The target is XisI, from Cyanophyceae.

Target sequence: MERLEYYRECIQKLLMEYSQGKTIDGEIDIEIIFDTQRDRYLLVNLGWNEHRRIYNCILHLEIKNGQIWIQRNQTDIKIAEKLVEIGIPKQDIILGLQPVYVREDTGFGVA

Starting binder sequence: GKEEKEKRIIEFLFDNNMIDWDPIKKKNPELYEIIKKLLQLGPEEGYEYVKENPEVLEKLSLKEILEYIKNPKLVKRLVEDFEKSLQ

Computed backbone of the complex, before any changes:
């Protein structure tokens, strides 16, 4: 299996598993948005919490130049650590949600 | 002002989710549930929720939250950046 296709499968599986195990109180759904052609993978909270309109991307992963970018993580999931556990090298995981000077100290890729 | 600074604290927390959730969940489950709810609401609605529920703000201890970030060098940098953003 090609490395890039393996990364796509890992991301989709991880995000699908999160979306299935989560229930949000009230009228909030998790929208699953996977674009395998552009390698963009999002989960979005959509709905209402009482009078509050909820429209909030809670997970945004993408693949750029053979590396997995974590652009947003509003969950309690250790995404980067889980990717390492399934065999993805740390240098191929970029914490895009952090500025570059923070990434230098994490042990993950800097890009 | 003070209200703008509070909004920036909440936004900064949301954008820097490097928190080790297991110790918080075990040691301070109330704080864990508050943070989890704020993250699900998003930064704008999370801030409005805190404004409407000031007792939640009393329970949001940035000092305590920083203790749950695994990387001490990262904590130091985050504190410095936060202090600069308040000036």
């Amino acid at each position: 299996m090609e490395r890039l296709e393996y990364y796509r499968e890992c991301i989709q599986k991880l995000l699908m598993e999160y979306s299935q195990g989560k229930t949000i109180d009230g009228e909030i759904d998790i929208e699953i948005i996977f674009d395998t052609q552009r390698d963009r993978y999002l989960l979005v909270n959509l709905g209402w919490n009482e009078h509050r309109r909820i429209y909030n991307c809670i997970l945004h992963l993408e693949i750029k130049n053979g590396q997995i970018w974590i652009q947003r993580n509003q969950t309690d999931i250790k995404i980067a650590e889980k990717l390492v556990e399934i065999g993805i090298p740390k240098q191929d995981i970029i914490l895009g949600l952090q500025p570059v000077y923070v990434r230098e100290d994490t042990g993950f890729g800097v890009a | 002002g003070k209200e703008e600074k509070e909004k920036r604290i909440i936004e900064f927390l949301f954008d820097n989710n490097m928190i080790d959730w297991d110790p918080i969940k075990k040691k301070n489950p109330e704080l864990y549930e508050i943070i989890k709810k704020l993250l699900q609401l998003g930064p704008e609605e999370g801030y409005e929720y805190v404004k409407e529920n000031p007792e939640v703000l009393e329970k949001l201890s940035l000092k305590e939250i920083l203790e749950y970030i695994k990387n001490p060098k990262l904590v130091k940098r985050l504190v410095e950046d936060f202090e600069k953003s308040l000036q």

All structures and binding outcomes described here are computational predictions, and none has been measured.

The first variant combines three replacements in the binder: N16->R, L39->M and L41->M. Its predicted affinity increases greatly. N16 only grazed the target's Q98, whereas the longer arginine hydrogen-bonds to the backbone of target L97, and its own backbone bonds to Q98. The methionines keep the contacts of the leucines, M39 with target N56 and Q74, and M41 with target N49 and I54. The binder also settles into a somewhat different position, so the gain cannot be assigned to any one replacement. All three are carried forward into the parent sequence, the best design so far, against which each new variant is compared.

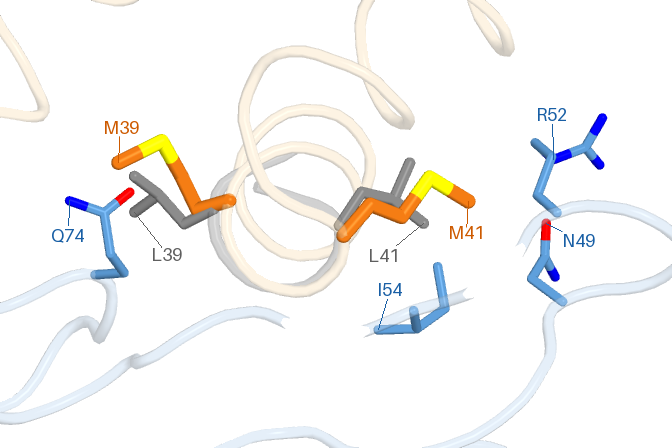
L41->M and L39->M beside target N49, R52, I54 and Q74, with old side chains in gray, new ones in orange and target residues in blue. Each close-up shows one of several predicted models, with close polar atoms joined by dashes; the text goes by what most predictions agree on, which may be fewer bonds.

The replacement W21->F, in the binder's second helix, is expected to hurt. Tryptophan lies against both T75 and D76 of a target loop, while phenylalanine reaches only D76, and binder Y32 also loses its packing against D76. The smaller ring probably covers this loop less fully. W21 is kept.

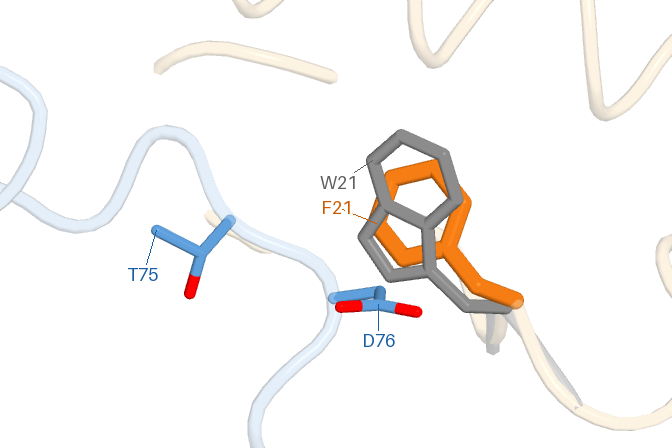
W21->F beside target T75 and D76.

With S85->E, near the binder's C-terminus, the variant ranks worse. Neither serine nor glutamate makes a lasting contact with the target, so the contacts do not explain the result. The parent sequence is unchanged.

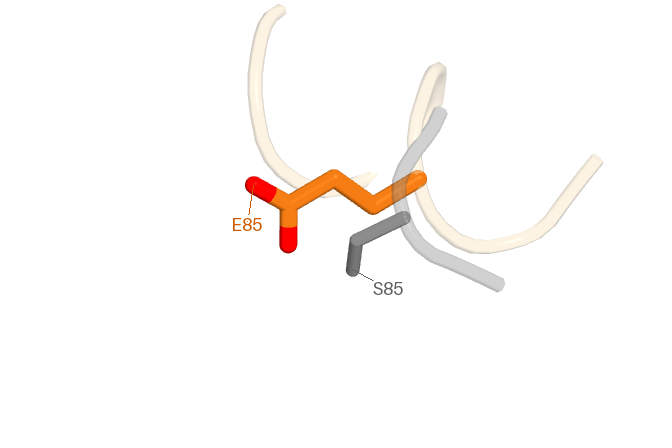
S85->E, with no target residue close enough to be drawn.

A variant carrying N17->Q, M18->E and Q40->P is predicted to bind much more weakly. In the binder's first loop, Q17 adds target I70 to the existing contact with L97, while residue 18 trades target V102 for L95. P40 preserves the backbone hydrogen bonds to target N45 and N56. The binder moves, however, and its D15 and R16 lose their bonds to target Q74 and the L97 backbone, respectively. A charge beside a leucine or a proline in a helix could each be costly, but the variant does not separate these effects. None of the three is retained.

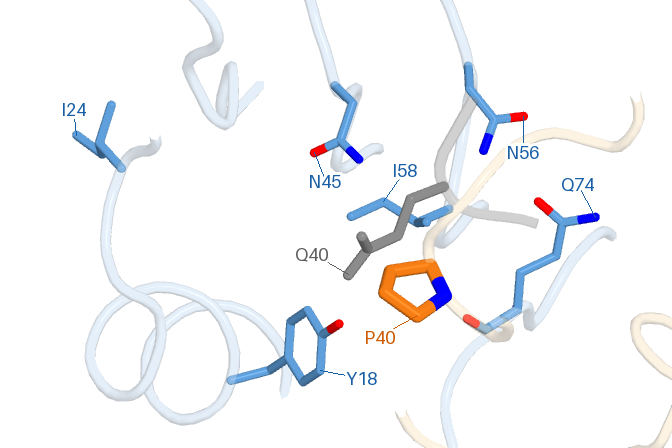
Q40->P among target Y18, I24, N45, N56, I58 and Q74.

Y49->K, in the binder's fourth helix, sharply decreases predicted affinity. The tyrosine ring rests against target R52, whereas lysine only brushes N49, E50 and R52 of that loop. Nearby, binder E52 loses its hydrogen bond to target H51. An aromatic face is a good partner for arginine, and exchanging it for a flexible, positive side chain probably removes packing while bringing like charges together. Y49 stays.

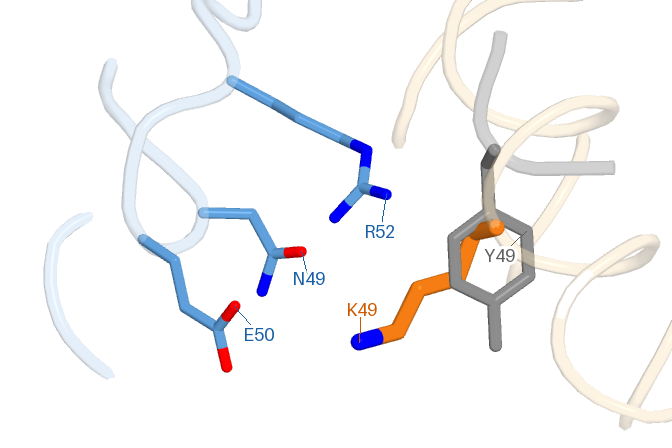
Y49->K beside target N49, E50 and R52.

The charge reversal R16->E, in the binder's first helix, ranks far worse. The hydrogen bonds to target L97 and Q98 disappear, and glutamate makes only glancing contact with target N73 and T75. Binder D15, M18 and W21 lose contacts as well. Arginine can donate a hydrogen bond to a backbone carbonyl, which the shorter, negatively charged glutamate cannot, and this may account for the loss. R16 is retained, although the comparison does not establish how much it improves on the original asparagine.

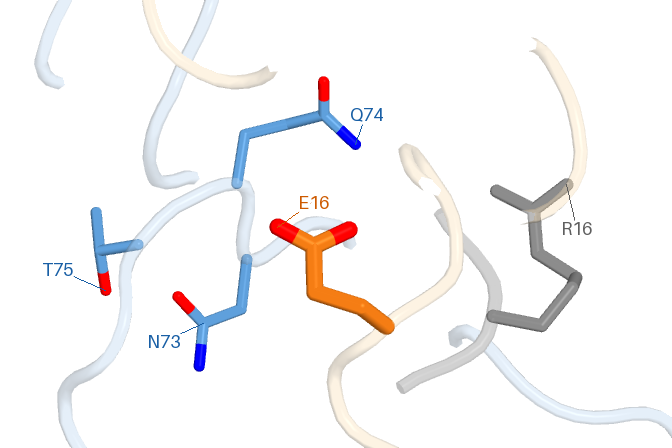
R16->E near target N73, Q74 and T75, with the old binder overlaid on the new pose.

When D81->M is made in the binder's C-terminal helix, predicted affinity decreases. Aspartate accepts a hydrogen bond from target Y101, while the largely nonpolar methionine hardly meets that residue. Methionine seems to offer too little packing to make up for the polar contact, and D81 is kept.

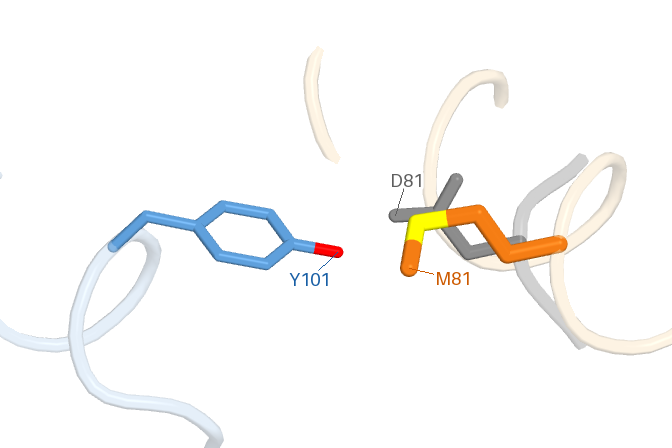
D81->M beside target Y101.

The replacement Q40->S, in the binder's third helix, is predicted to tighten binding. Both residues hydrogen-bond to target N45 and N56 through the binder's backbone, so these bonds do not require the long glutamine side chain. The differences appear elsewhere. The backbone of binder F14 now bonds to target Q74, and binder N17 lies against target N73 and bonds to its backbone. In exchange, binder D15, R16 and M18 give up contacts with target Q74, L97 and V102, respectively. The small serine may let the binder sit more favorably against the loop around N73. S40 joins the parent sequence.

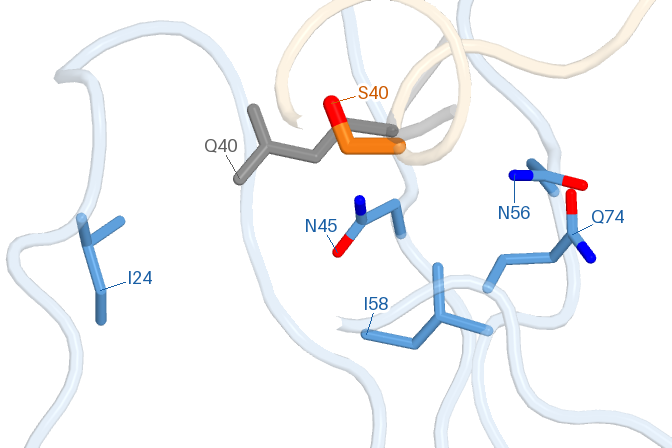
Q40->S among target I24, N45, N56, I58 and Q74.

In this new background, W21->F is expected to hurt considerably. Phenylalanine again keeps target D76 and loses T75. This time, binder F14 also loses its bond to target Q74, and binder N17 its bonds to the backbone of target N73 and T75. The larger indole ring appears to help hold this whole stretch of the interface in place, and W21 remains.

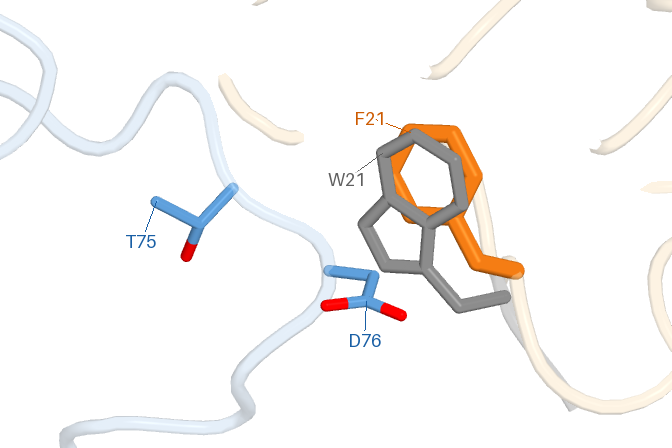
W21->F next to target T75 and D76.

F14->L, in the binder's first helix, gives a variant that ranks worse. The backbone hydrogen bond to target Q74 fades to a marginal contact, and binder N17 and W21 each lose an interaction with target T75. Since F14 binds through its backbone, its ring may matter indirectly, perhaps by positioning the end of the helix. Phenylalanine is kept.

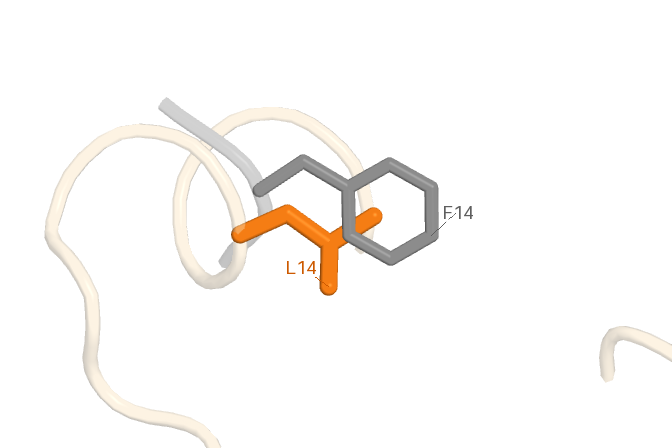
F14->L, with no target residue near enough to be shown.

Predicted affinity falls steeply with N17->I. In the parent sequence, this loop asparagine hydrogen-bonds to the side chain of target N73 and to the backbone of both N73 and T75. Isoleucine has no polar group with which to do so, and it only skims target L97 and Q98. The site seems to suit a short amide, which can both donate and accept hydrogen bonds. N17 stays.

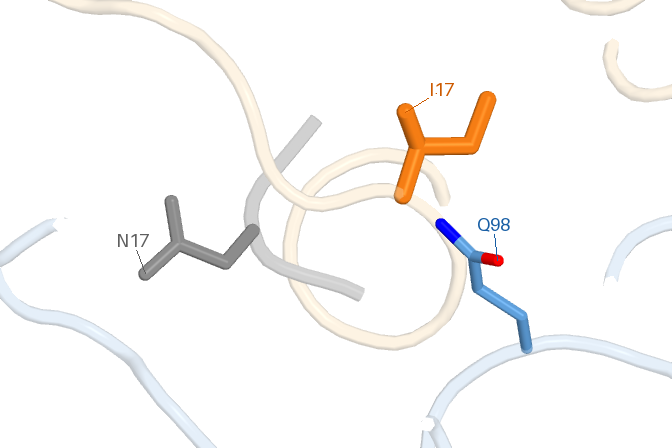
N17->I near target Q98, with the old binder overlaid on the new pose.

S85->E, now made alongside S40, is predicted to weaken binding. Position 85 still has no persistent partner on the target. Binder F14 and N17 lose contacts with target Q74 and N73 while other contacts form, but nothing clearly links those changes to the replacement. Serine is retained.

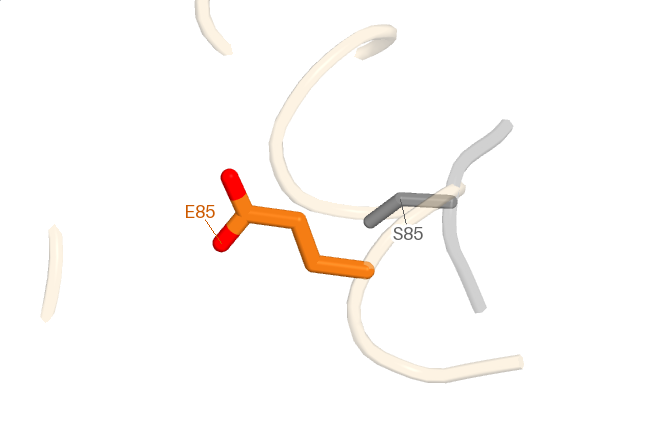
S85->E, with no target residue within drawing range.

The variant with G42->S, in the loop after the binder's third helix, ranks much worse. Glycine scarcely contacts target N56, whereas serine presses against it. Meanwhile, binder F14 and N17 lose hydrogen bonds to the target's N73 to T75 stretch. An added contact need not be a favorable one: even a small side chain may crowd N56, or the turn may need a backbone shape that glycine adopts most easily. G42 is kept.

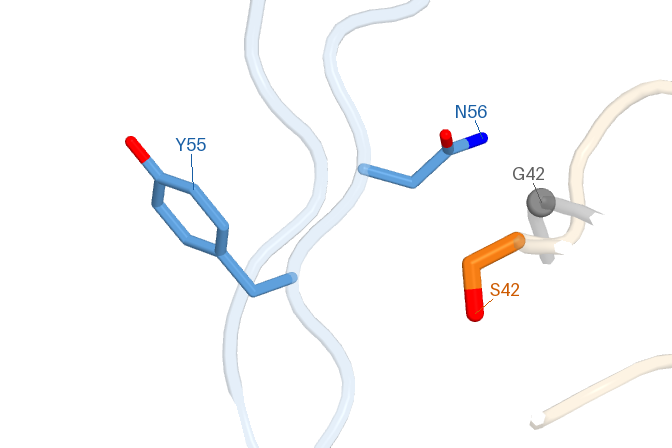
G42->S beside target Y55 and N56.

Together, K37->Q, S40->G and E52->P are expected to hurt greatly. The complex cannot be modelled reliably, so the new residues cannot be assigned contacts. In the parent sequence, K37 has no regular target partner, the S40 backbone bonds to target N45 and N56, and E52 engages target H51 and R52. Glycine and proline both tend to destabilize helices and may disturb these sites, but the individual effects are unknown. The variant is discarded.

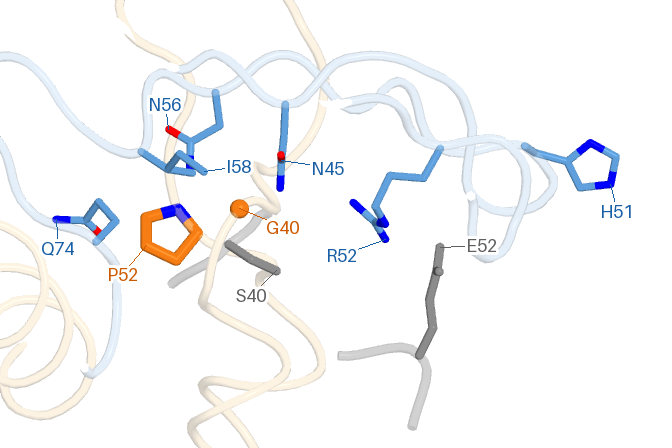
S40->G and E52->P with target N45, H51, R52, N56, I58 and Q74.

The conservative replacement D81->E decreases predicted affinity. In the current parent sequence, aspartate only just reaches target Y101, and the longer glutamate forms a hydrogen bond with it. However, binder F14 and N17 lose contacts with the target's N73 to T75 stretch, which may outweigh the gain. A bond to Y101 is evidently not enough to improve the design, and D81 remains.

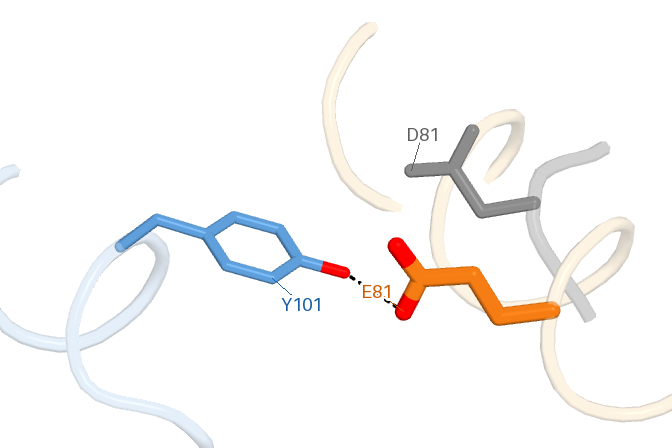
D81->E beside target Y101.

With E52->G alone, the binder is predicted to bind far more weakly. Glutamate forms a salt bridge with target R52 and a hydrogen bond with target H51, and glycine keeps neither. The carboxylate appears well matched to this basic patch, although glycine may also loosen the binder's fourth helix. E52 is retained.

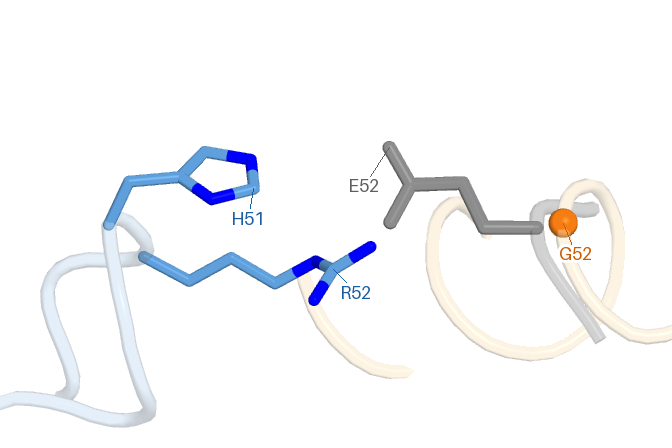
E52->G beside target H51 and R52.

A variant combining M39->I, L74->R and L78->Q ranks far worse. I39 keeps methionine's contacts with target N56 and Q74. In the binder's C-terminal helix, L74 lay against target D105, whereas arginine bonds to the D105 backbone and touches target V102 and T106. Q78 keeps target V102 but loses the leucine's contact with Y101. Binder F14 and N17 lose contacts too. Polar side chains may suit this partly hydrophobic target helix less well than leucines do, but no replacement is tested alone, and none is kept.

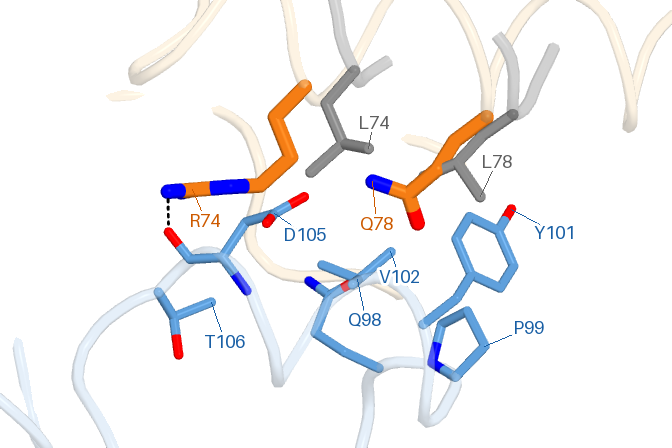
L78->Q and L74->R beside target Q98, P99, Y101, V102, D105 and T106.

The best design overall carries N16->R, L39->M, Q40->S and L41->M. It is predicted to bind much more tightly than the starting binder, and its interface is modelled with confidence.

Final binder sequence: GKEEKEKRIIEFLFDRNMIDWDPIKKKNPELYEIIKKLMSMGPEEGYEYVKENPEVLEKLSLKEILEYIKNPKLVKRLVEDFEKSLQ

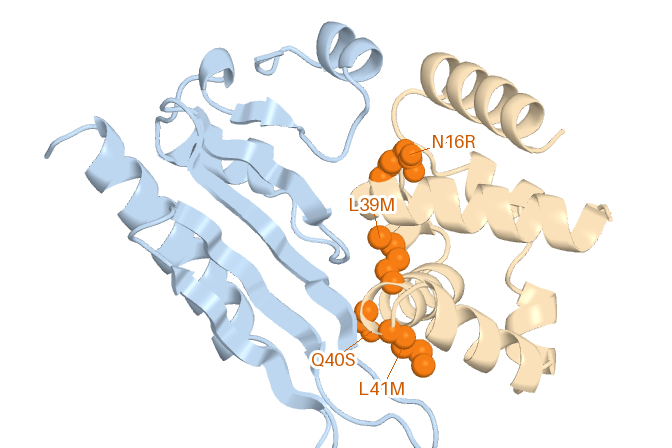
The final complex, with the target in pale blue, the binder in pale orange and side chains that differ from the start as orange spheres.

The predictions favor a binder that meets the target's N73 to D76 stretch with a short amide at position 17 and a large aromatic ring at 21, supported by phenylalanine at 14. At target H51 and R52, they favor tyrosine at binder position 49 and glutamate at 52. Near target N45 and N56, the binder's backbone supplies the hydrogen bonds, with serine preferred to glutamine at 40 and glycine to serine at 42. Arginine is preferred to glutamate at binder position 16, beside target L97 and Q98. The best design also has methionines at 39 and 41, and leucines at 74 and 78 against the target's Y101 to D105 helix, though their separate contributions are untested.

The replacements to avoid, on these predictions, are those that shrink the rings at binder positions 14 and 21, remove the polar groups at 17 and 52, put a negative charge at 16 or a positive one at 49, or add a side chain at 42. D81 and S85 are also favored over the alternatives tried, for less clear reasons. A new local contact is expected to be worth little if it costs the binder its hold on the target loop around N73.